# Side-chain replacements in a nanobody designed against a CysQ family nucleotidase

Target, a 3'(2'),5'-bisphosphate nucleotidase CysQ family protein from Caulobacteraceae (possibly a single domain): PIRVRERPADAVALVSHSISDEDALRLAARNGCTQWQGMDSSLKFCLIAEGRFDAYPRTGPTSEWDTAAGQAVLEAAGGRVLAEDGRPLAYGKPGFLNGPFSAIGA

Starting nanobody (VHH), numbered sequentially rather than by an antibody scheme: QVQLQESGGGLVQAGGSLRLSCVASGRSISTNVMVWFRQAPGKERKFVAAILRSVTEYAESVKGRFTISRDNAKNTVHLQMNSLKPEDTAVYYCHSFDRYTKTSYWGKGTQVTVSS

The site on the target comprised a helical face (D21, E22, L25, R26, A29, R30), strand residues Q35 and W36, and loop residues E6, A9, D10, G32 and T34. The binder's CDR2 lay against the helical face, while CDR3 and the framework covered much of the strand and loops. All structures, and all gains, losses and neutral effects described here, were computed rather than measured.

## 1. A50V and S104K

In the starting binder, A50 of CDR2 touched target L25, and S104 of CDR3 hydrogen-bonded to target D10 and Q35. For A50V with S104K, the predicted verdict on binding was strongly favorable, and this candidate became the running best.

V50 stayed against target L25, and K104 formed a salt bridge with target D10. Binder V35 and F37 gained contacts, while binder H95 lost its hydrogen bond to target D10 and binder E57 its salt bridge to target R30. Fuller nonpolar packing and the new charge pair were both plausible contributors.

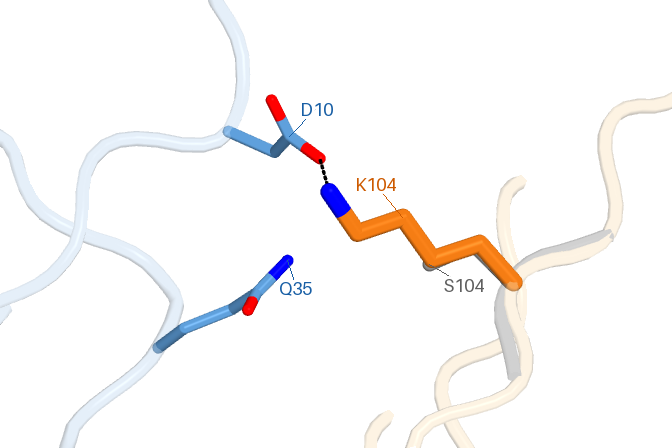
S104K near target D10 and Q35, with the old binder laid onto the new pose and the old side chain gray, the new one orange and target residues blue. These views use one predicted model apiece and draw its polar contacts as dashes; some don't hold up in repeat predictions, and the text doesn't count them.

## 2. L52S and E57D

In CDR2, L52 rested on target D21 and W36, while E57 lay along target L25, R26 and A29 and paired with the charge of R26. The computed effect of L52S with E57D on binding was strongly unfavorable, and both were discarded.

The candidate could not be placed reliably on the target, so its contacts were unknown. Shortening both side chains may have removed too much support from CDR2.

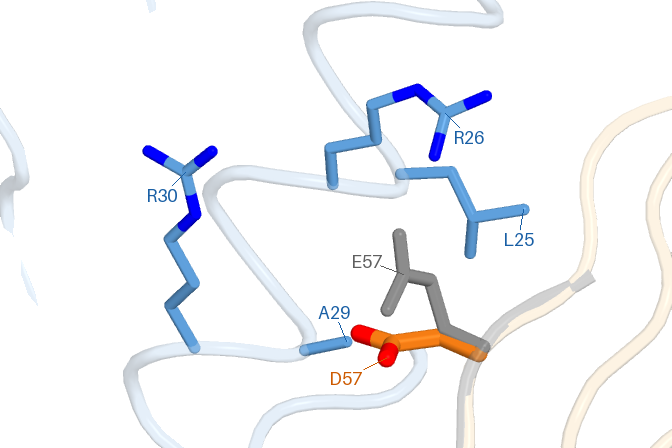
E57D with target L25, R26, A29 and R30, the variant laid onto the earlier design's pose.

## 3. V33L

Binder V33, in CDR1, packed against target W36. When V33L was introduced, the prediction was impaired binding, so valine stayed.

Leucine touched the same tryptophan, and the contacts did not explain the loss. The shorter, β-branched valine may simply have fitted better.

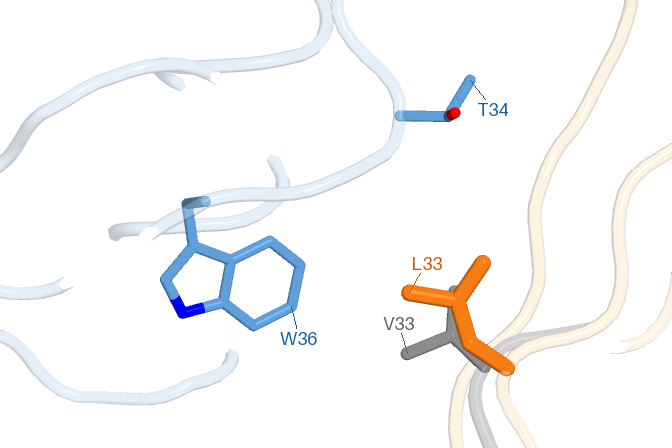
V33L beside target T34 and W36.

## 4. F97W

Binder F97, in CDR3, lay against target Q35. Per the model, F97W probably enhanced recognition of the target, and it entered the running best.

W97 kept the contact with target Q35 and also reached W36. The larger indole ring presumably covered more of the strand, an interpretation helped by this being the only replacement.

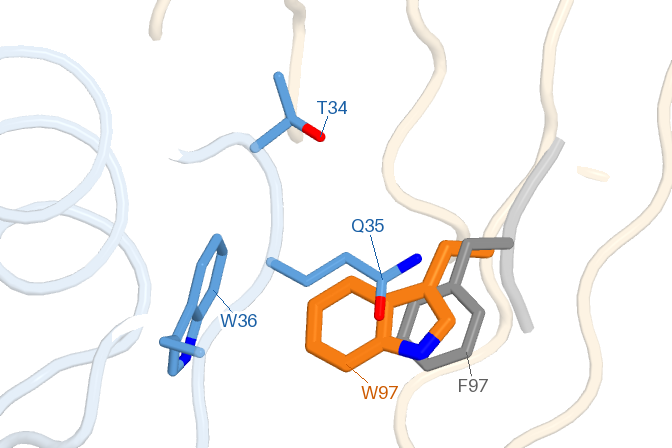
F97W beside target T34, Q35 and W36.

## 5. V55I

Binder V55, in CDR2, contacted target E22, L25 and R26. V55I was predicted to leave complex formation essentially unaffected and was not retained.

Isoleucine exchanged the contact with target R26 for one with D21, and binder E57 formed a salt bridge with target R26. The extra carbon apparently redistributed contacts without improving the fit.

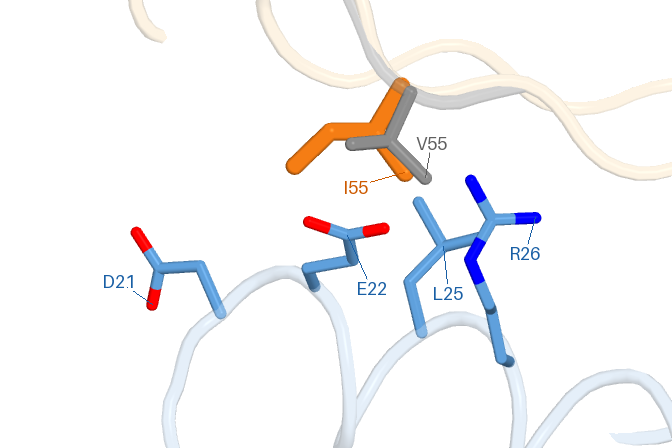
V55I with target D21, E22, L25 and R26.

## 6. T56M and H95G

Binder T56 only grazed target L25, and H95 of CDR3 was in marginal contact with target D10 and Q35. For T56M with H95G, the modelled verdict on binding was strongly unfavorable, leaving the running best unchanged.

Neither new residue held a consistent contact, although binder W97 gained a hydrogen bond to target Q35. Such small changes did not account for the loss. Glycine may have left a cavity or loosened the base of CDR3, but a cost from methionine could not be excluded.

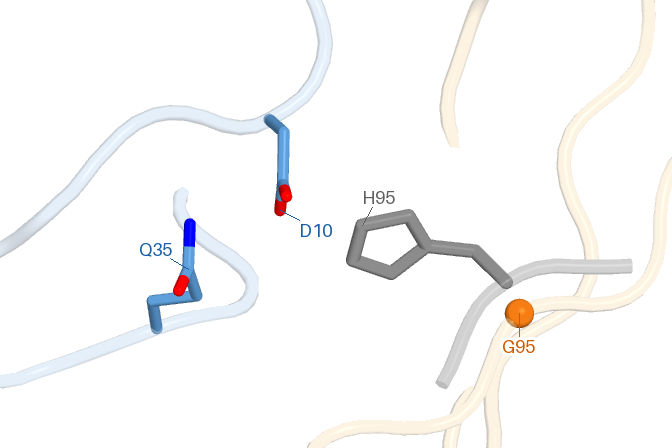
H95G near target D10 and Q35.

## 7. T56D and K104R

Binder T56 lay at the edge of target L25, and K104 formed a salt bridge with target D10. The predicted effect of T56D with K104R on binding was about nil, and neither was adopted.

D56 remained peripheral. R104 preserved the salt bridge and also touched target Q35, suggesting that either long, positive side chain could serve target D10.

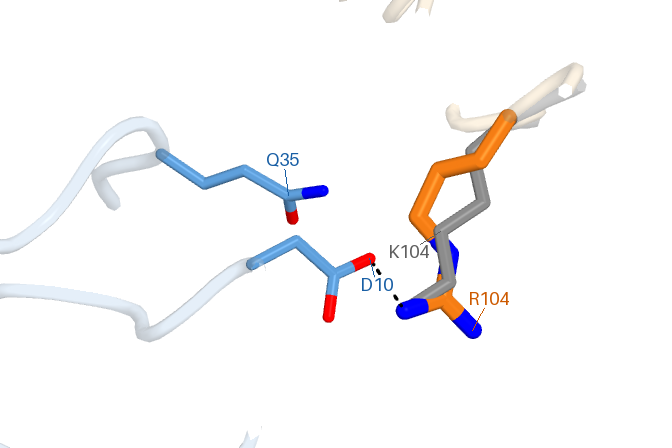
K104R with target D10 and Q35.

## 8. R99S and Y100W

In CDR3, R99 formed a salt bridge with target D21 and packed against W36, while Y100 just brushed target D21. With R99S and Y100W introduced, the prediction was little change in binding, and the running best stood.

S99 still touched target W36, W100 had no persistent partner, and binder F37 lost contact with target T34. The salt bridge from position 99 thus seemed dispensable in this pair, perhaps because binder R53 could also pair with target D21.

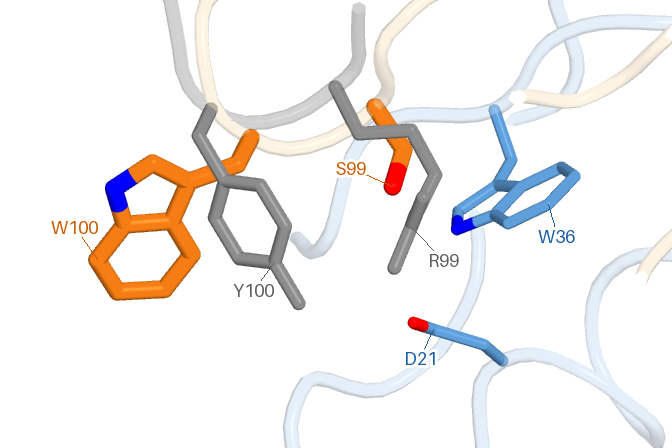
R99S and Y100W near target D21 and W36.

## 9. H95E and W97F

Binder H95 sat at the fringe of target D10 and Q35, and W97 covered target Q35 and W36. Per the model, H95E with W97F probably impaired recognition severely, and the pair was rejected.

E95 placed a negative charge near target D10, and F97 no longer reached target W36. Binder F37 and W106 also lost contacts, although R99 gained a hydrogen bond to the backbone of target W36. Reverting position 97 undid the replacement favored in candidate 4, and charge repulsion likely added to the cost.

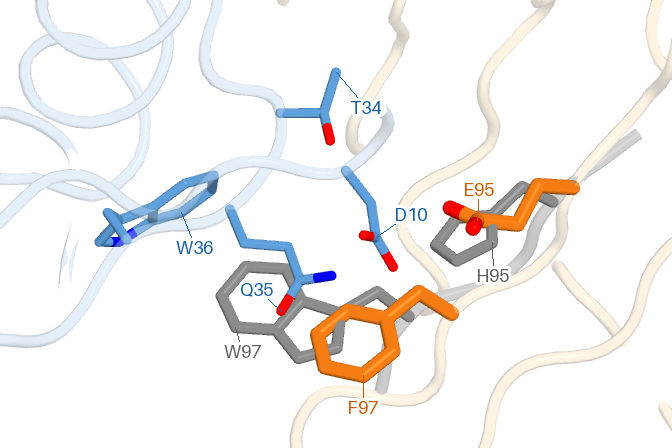
W97F and H95E with target D10, T34, Q35 and W36.

## 10. V55T and E57M

Binder V55 contacted target E22, L25 and R26, and E57 lay against target L25, R26 and A29. V55T with E57M was predicted to favor complex formation, and both were carried into the running best.

T55 kept the partners of valine, while M57 packed against target R26 and A29. Threonine's hydroxyl may have suited the charged surroundings, and methionine the nonpolar surface of the alanine and the arginine stem. Their separate contributions were not resolved.

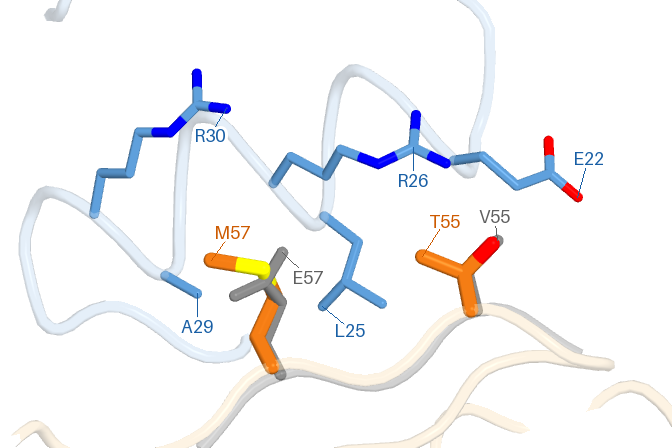
V55T and E57M with target E22, L25, R26, A29 and R30.

## 11. L52R and M57Y

Binder L52 touched target D21 and W36, and M57 touched target R26 and A29. For L52R with M57Y, the computed verdict on binding was roughly neutral, so neither was kept.

R52 formed a salt bridge with target D21 but left W36, and binder R53 lost its bridges to target D21 and E22. Y57 lay on target A29 and R30. The new arginine seemed to displace existing charge pairs rather than add to them.

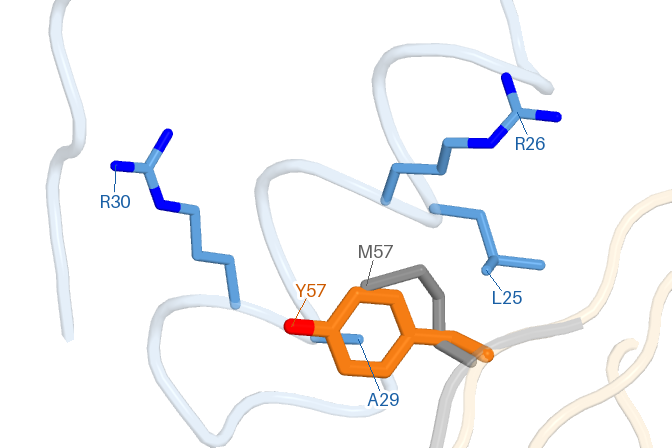
M57Y beside target L25, R26, A29 and R30.

## 12. L52I and R99K

Binder L52 and R99 both engaged target D21 and W36, the arginine through a salt bridge to D21. The modelled effect of L52I with R99K on binding was unfavorable, and both were dropped.

I52 additionally reached target L25, and K99 kept the salt bridge. Binder R53 and M57 gained contacts, while T55 lost target R26. These shifts offered no clear explanation, and even conservative replacements apparently carried a cost.

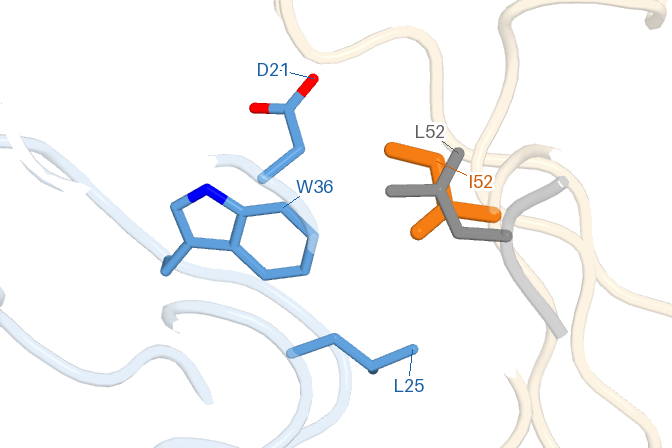
L52I with target D21, L25 and W36.

## 13. V50I and T55N

Binder V50 packed against target L25, and T55 against target E22, L25 and R26. With V50I and T55N introduced, predicted binding was about the same, and the running best was retained.

I50 extended to target T34, and binder M57 gained target L25. N55 touched only target E22, with which binder R53 lost its salt bridge. Gains and losses may have balanced, or each may have mattered little.

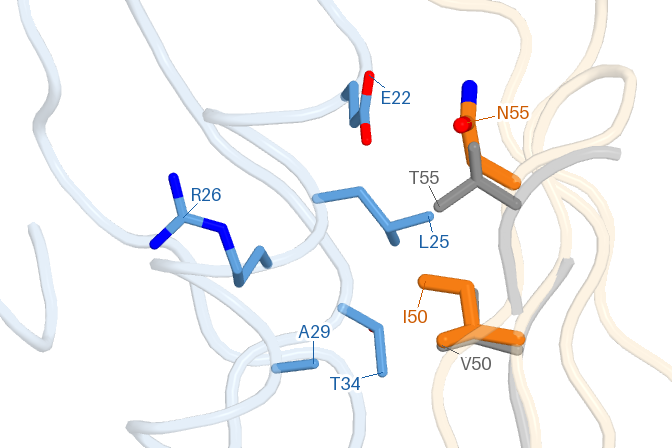
T55N and V50I with target E22, L25, R26, A29 and T34.

## 14. V50F and K104I

Binder V50 rested on target L25, while K104 paired with target D10. Per the model, V50F with K104I probably weakened recognition, and the candidate was set aside.

F50 spread across target L25, A29, C33 and T34, while binder T55 lost target L25 and R26. I104 touched only target Q35, and binder H95 hydrogen-bonded to target D10. Loss of the salt bridge, crowding by the ring, or both could have outweighed the added packing.

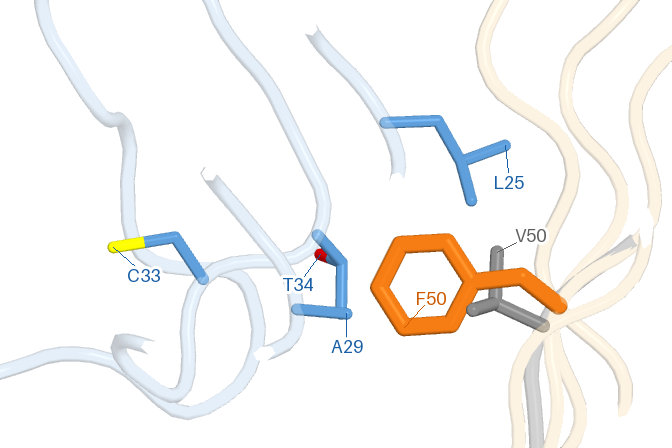
V50F with target L25, A29, C33 and T34.

## 15. M57W and K104H

Binder M57 lay on target R26 and A29, and K104 supplied the salt bridge to target D10. M57W with K104H was predicted to disfavor complex formation and was not carried forward.

W57 added target R30, while binder T55 lost target L25. H104 hydrogen-bonded to target Q35 instead of pairing with D10. As in candidate 14, the decline accompanied loss of the positive charge at 104, although each candidate also introduced a bulky ring.

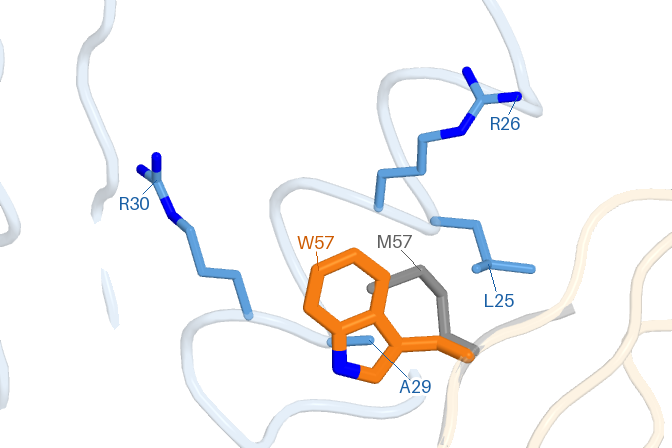
M57W beside target L25, R26, A29 and R30.

## 16. R99Y and Y100F

Binder R99 paired with target D21 and leaned on W36, whereas Y100 scarcely met target D21. For R99Y with Y100F, the predicted verdict on binding was strongly unfavorable, and the running best stood.

Y99 hydrogen-bonded to target D21 and still touched W36. F100 made no lasting contact, and binder F37 lost target T34. Because serine at 99 had been tolerated in candidate 8, the missing charge alone was an unlikely cause. A rigid ring may have fitted poorly there, though Y100F was not tested alone.

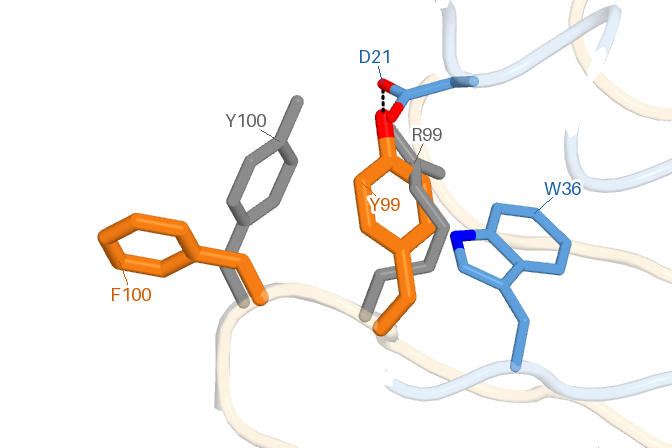
R99Y and Y100F near target D21 and W36.

## 17. V50I and Y100S

Binder V50 contacted target L25, and Y100 lay at the margin of target D21. The computed effect of V50I with Y100S on binding was negligible, and neither was adopted.

I50 again reached target T34, and S100 had no regular partner. Contact with target L25 passed from binder T55 to M57. Position 50 apparently had room for isoleucine, and the ring at 100 seemed to contribute little.

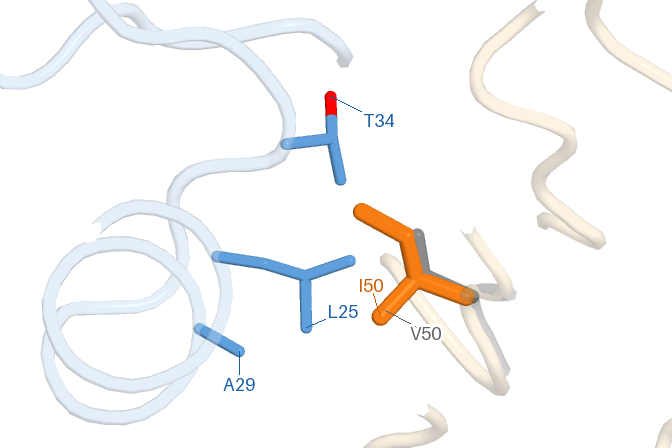
V50I with target L25, A29 and T34.

## Final design and preferences of the site

The overall best was candidate 10, carrying A50V, V55T, E57M, F97W and S104K. It had a confidently modelled interface and was predicted to bind far better than the starting nanobody.

Final sequence: QVQLQESGGGLVQAGGSLRLSCVASGRSISTNVMVWFRQAPGKERKFVAVILRSTTMYAESVKGRFTISRDNAKNTVHLQMNSLKPEDTAVYYCHSWDRYTKTKYWGKGTQVTVSS

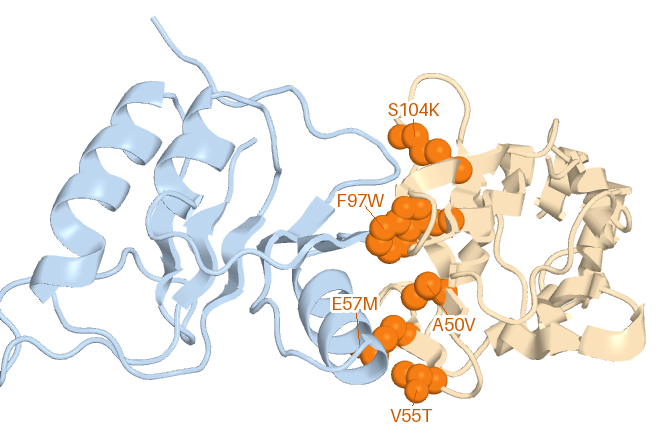
The final complex, with the target pale blue, the binder pale orange and side chains differing from the start shown as orange spheres.

On the strand, the predictions favored tryptophan at binder position 97, spanning target Q35 and W36, and valine over leucine at binder position 33. These were the preferences established by single replacements. In the loops, they favored lysine or arginine at binder position 104 opposite target D10, with framework residues F37, R45, F47 and W106 covering target A9, D10 and T34.

Along the helix, the predictions favored moderate side chains in the binder: valine or isoleucine at 50 against target L25, leucine at 52 against target D21 and W36, and threonine at 55 together with methionine at 57. Binder R53 and R99 met the acidic end of the helix, although serine was tolerated at 99. Binder position 100 appeared permissive.

The changes to avoid, all inferred from paired replacements, were glycine or glutamate at binder position 95, loss of the positive charge at 104, tyrosine at 99, isoleucine at 52 with lysine at 99, and shortening 52 and 57 together. Phenylalanine at 50 and tryptophan at 57 both appeared in candidates predicted to bind less well, so touching more of the target was not in itself a sign of improvement.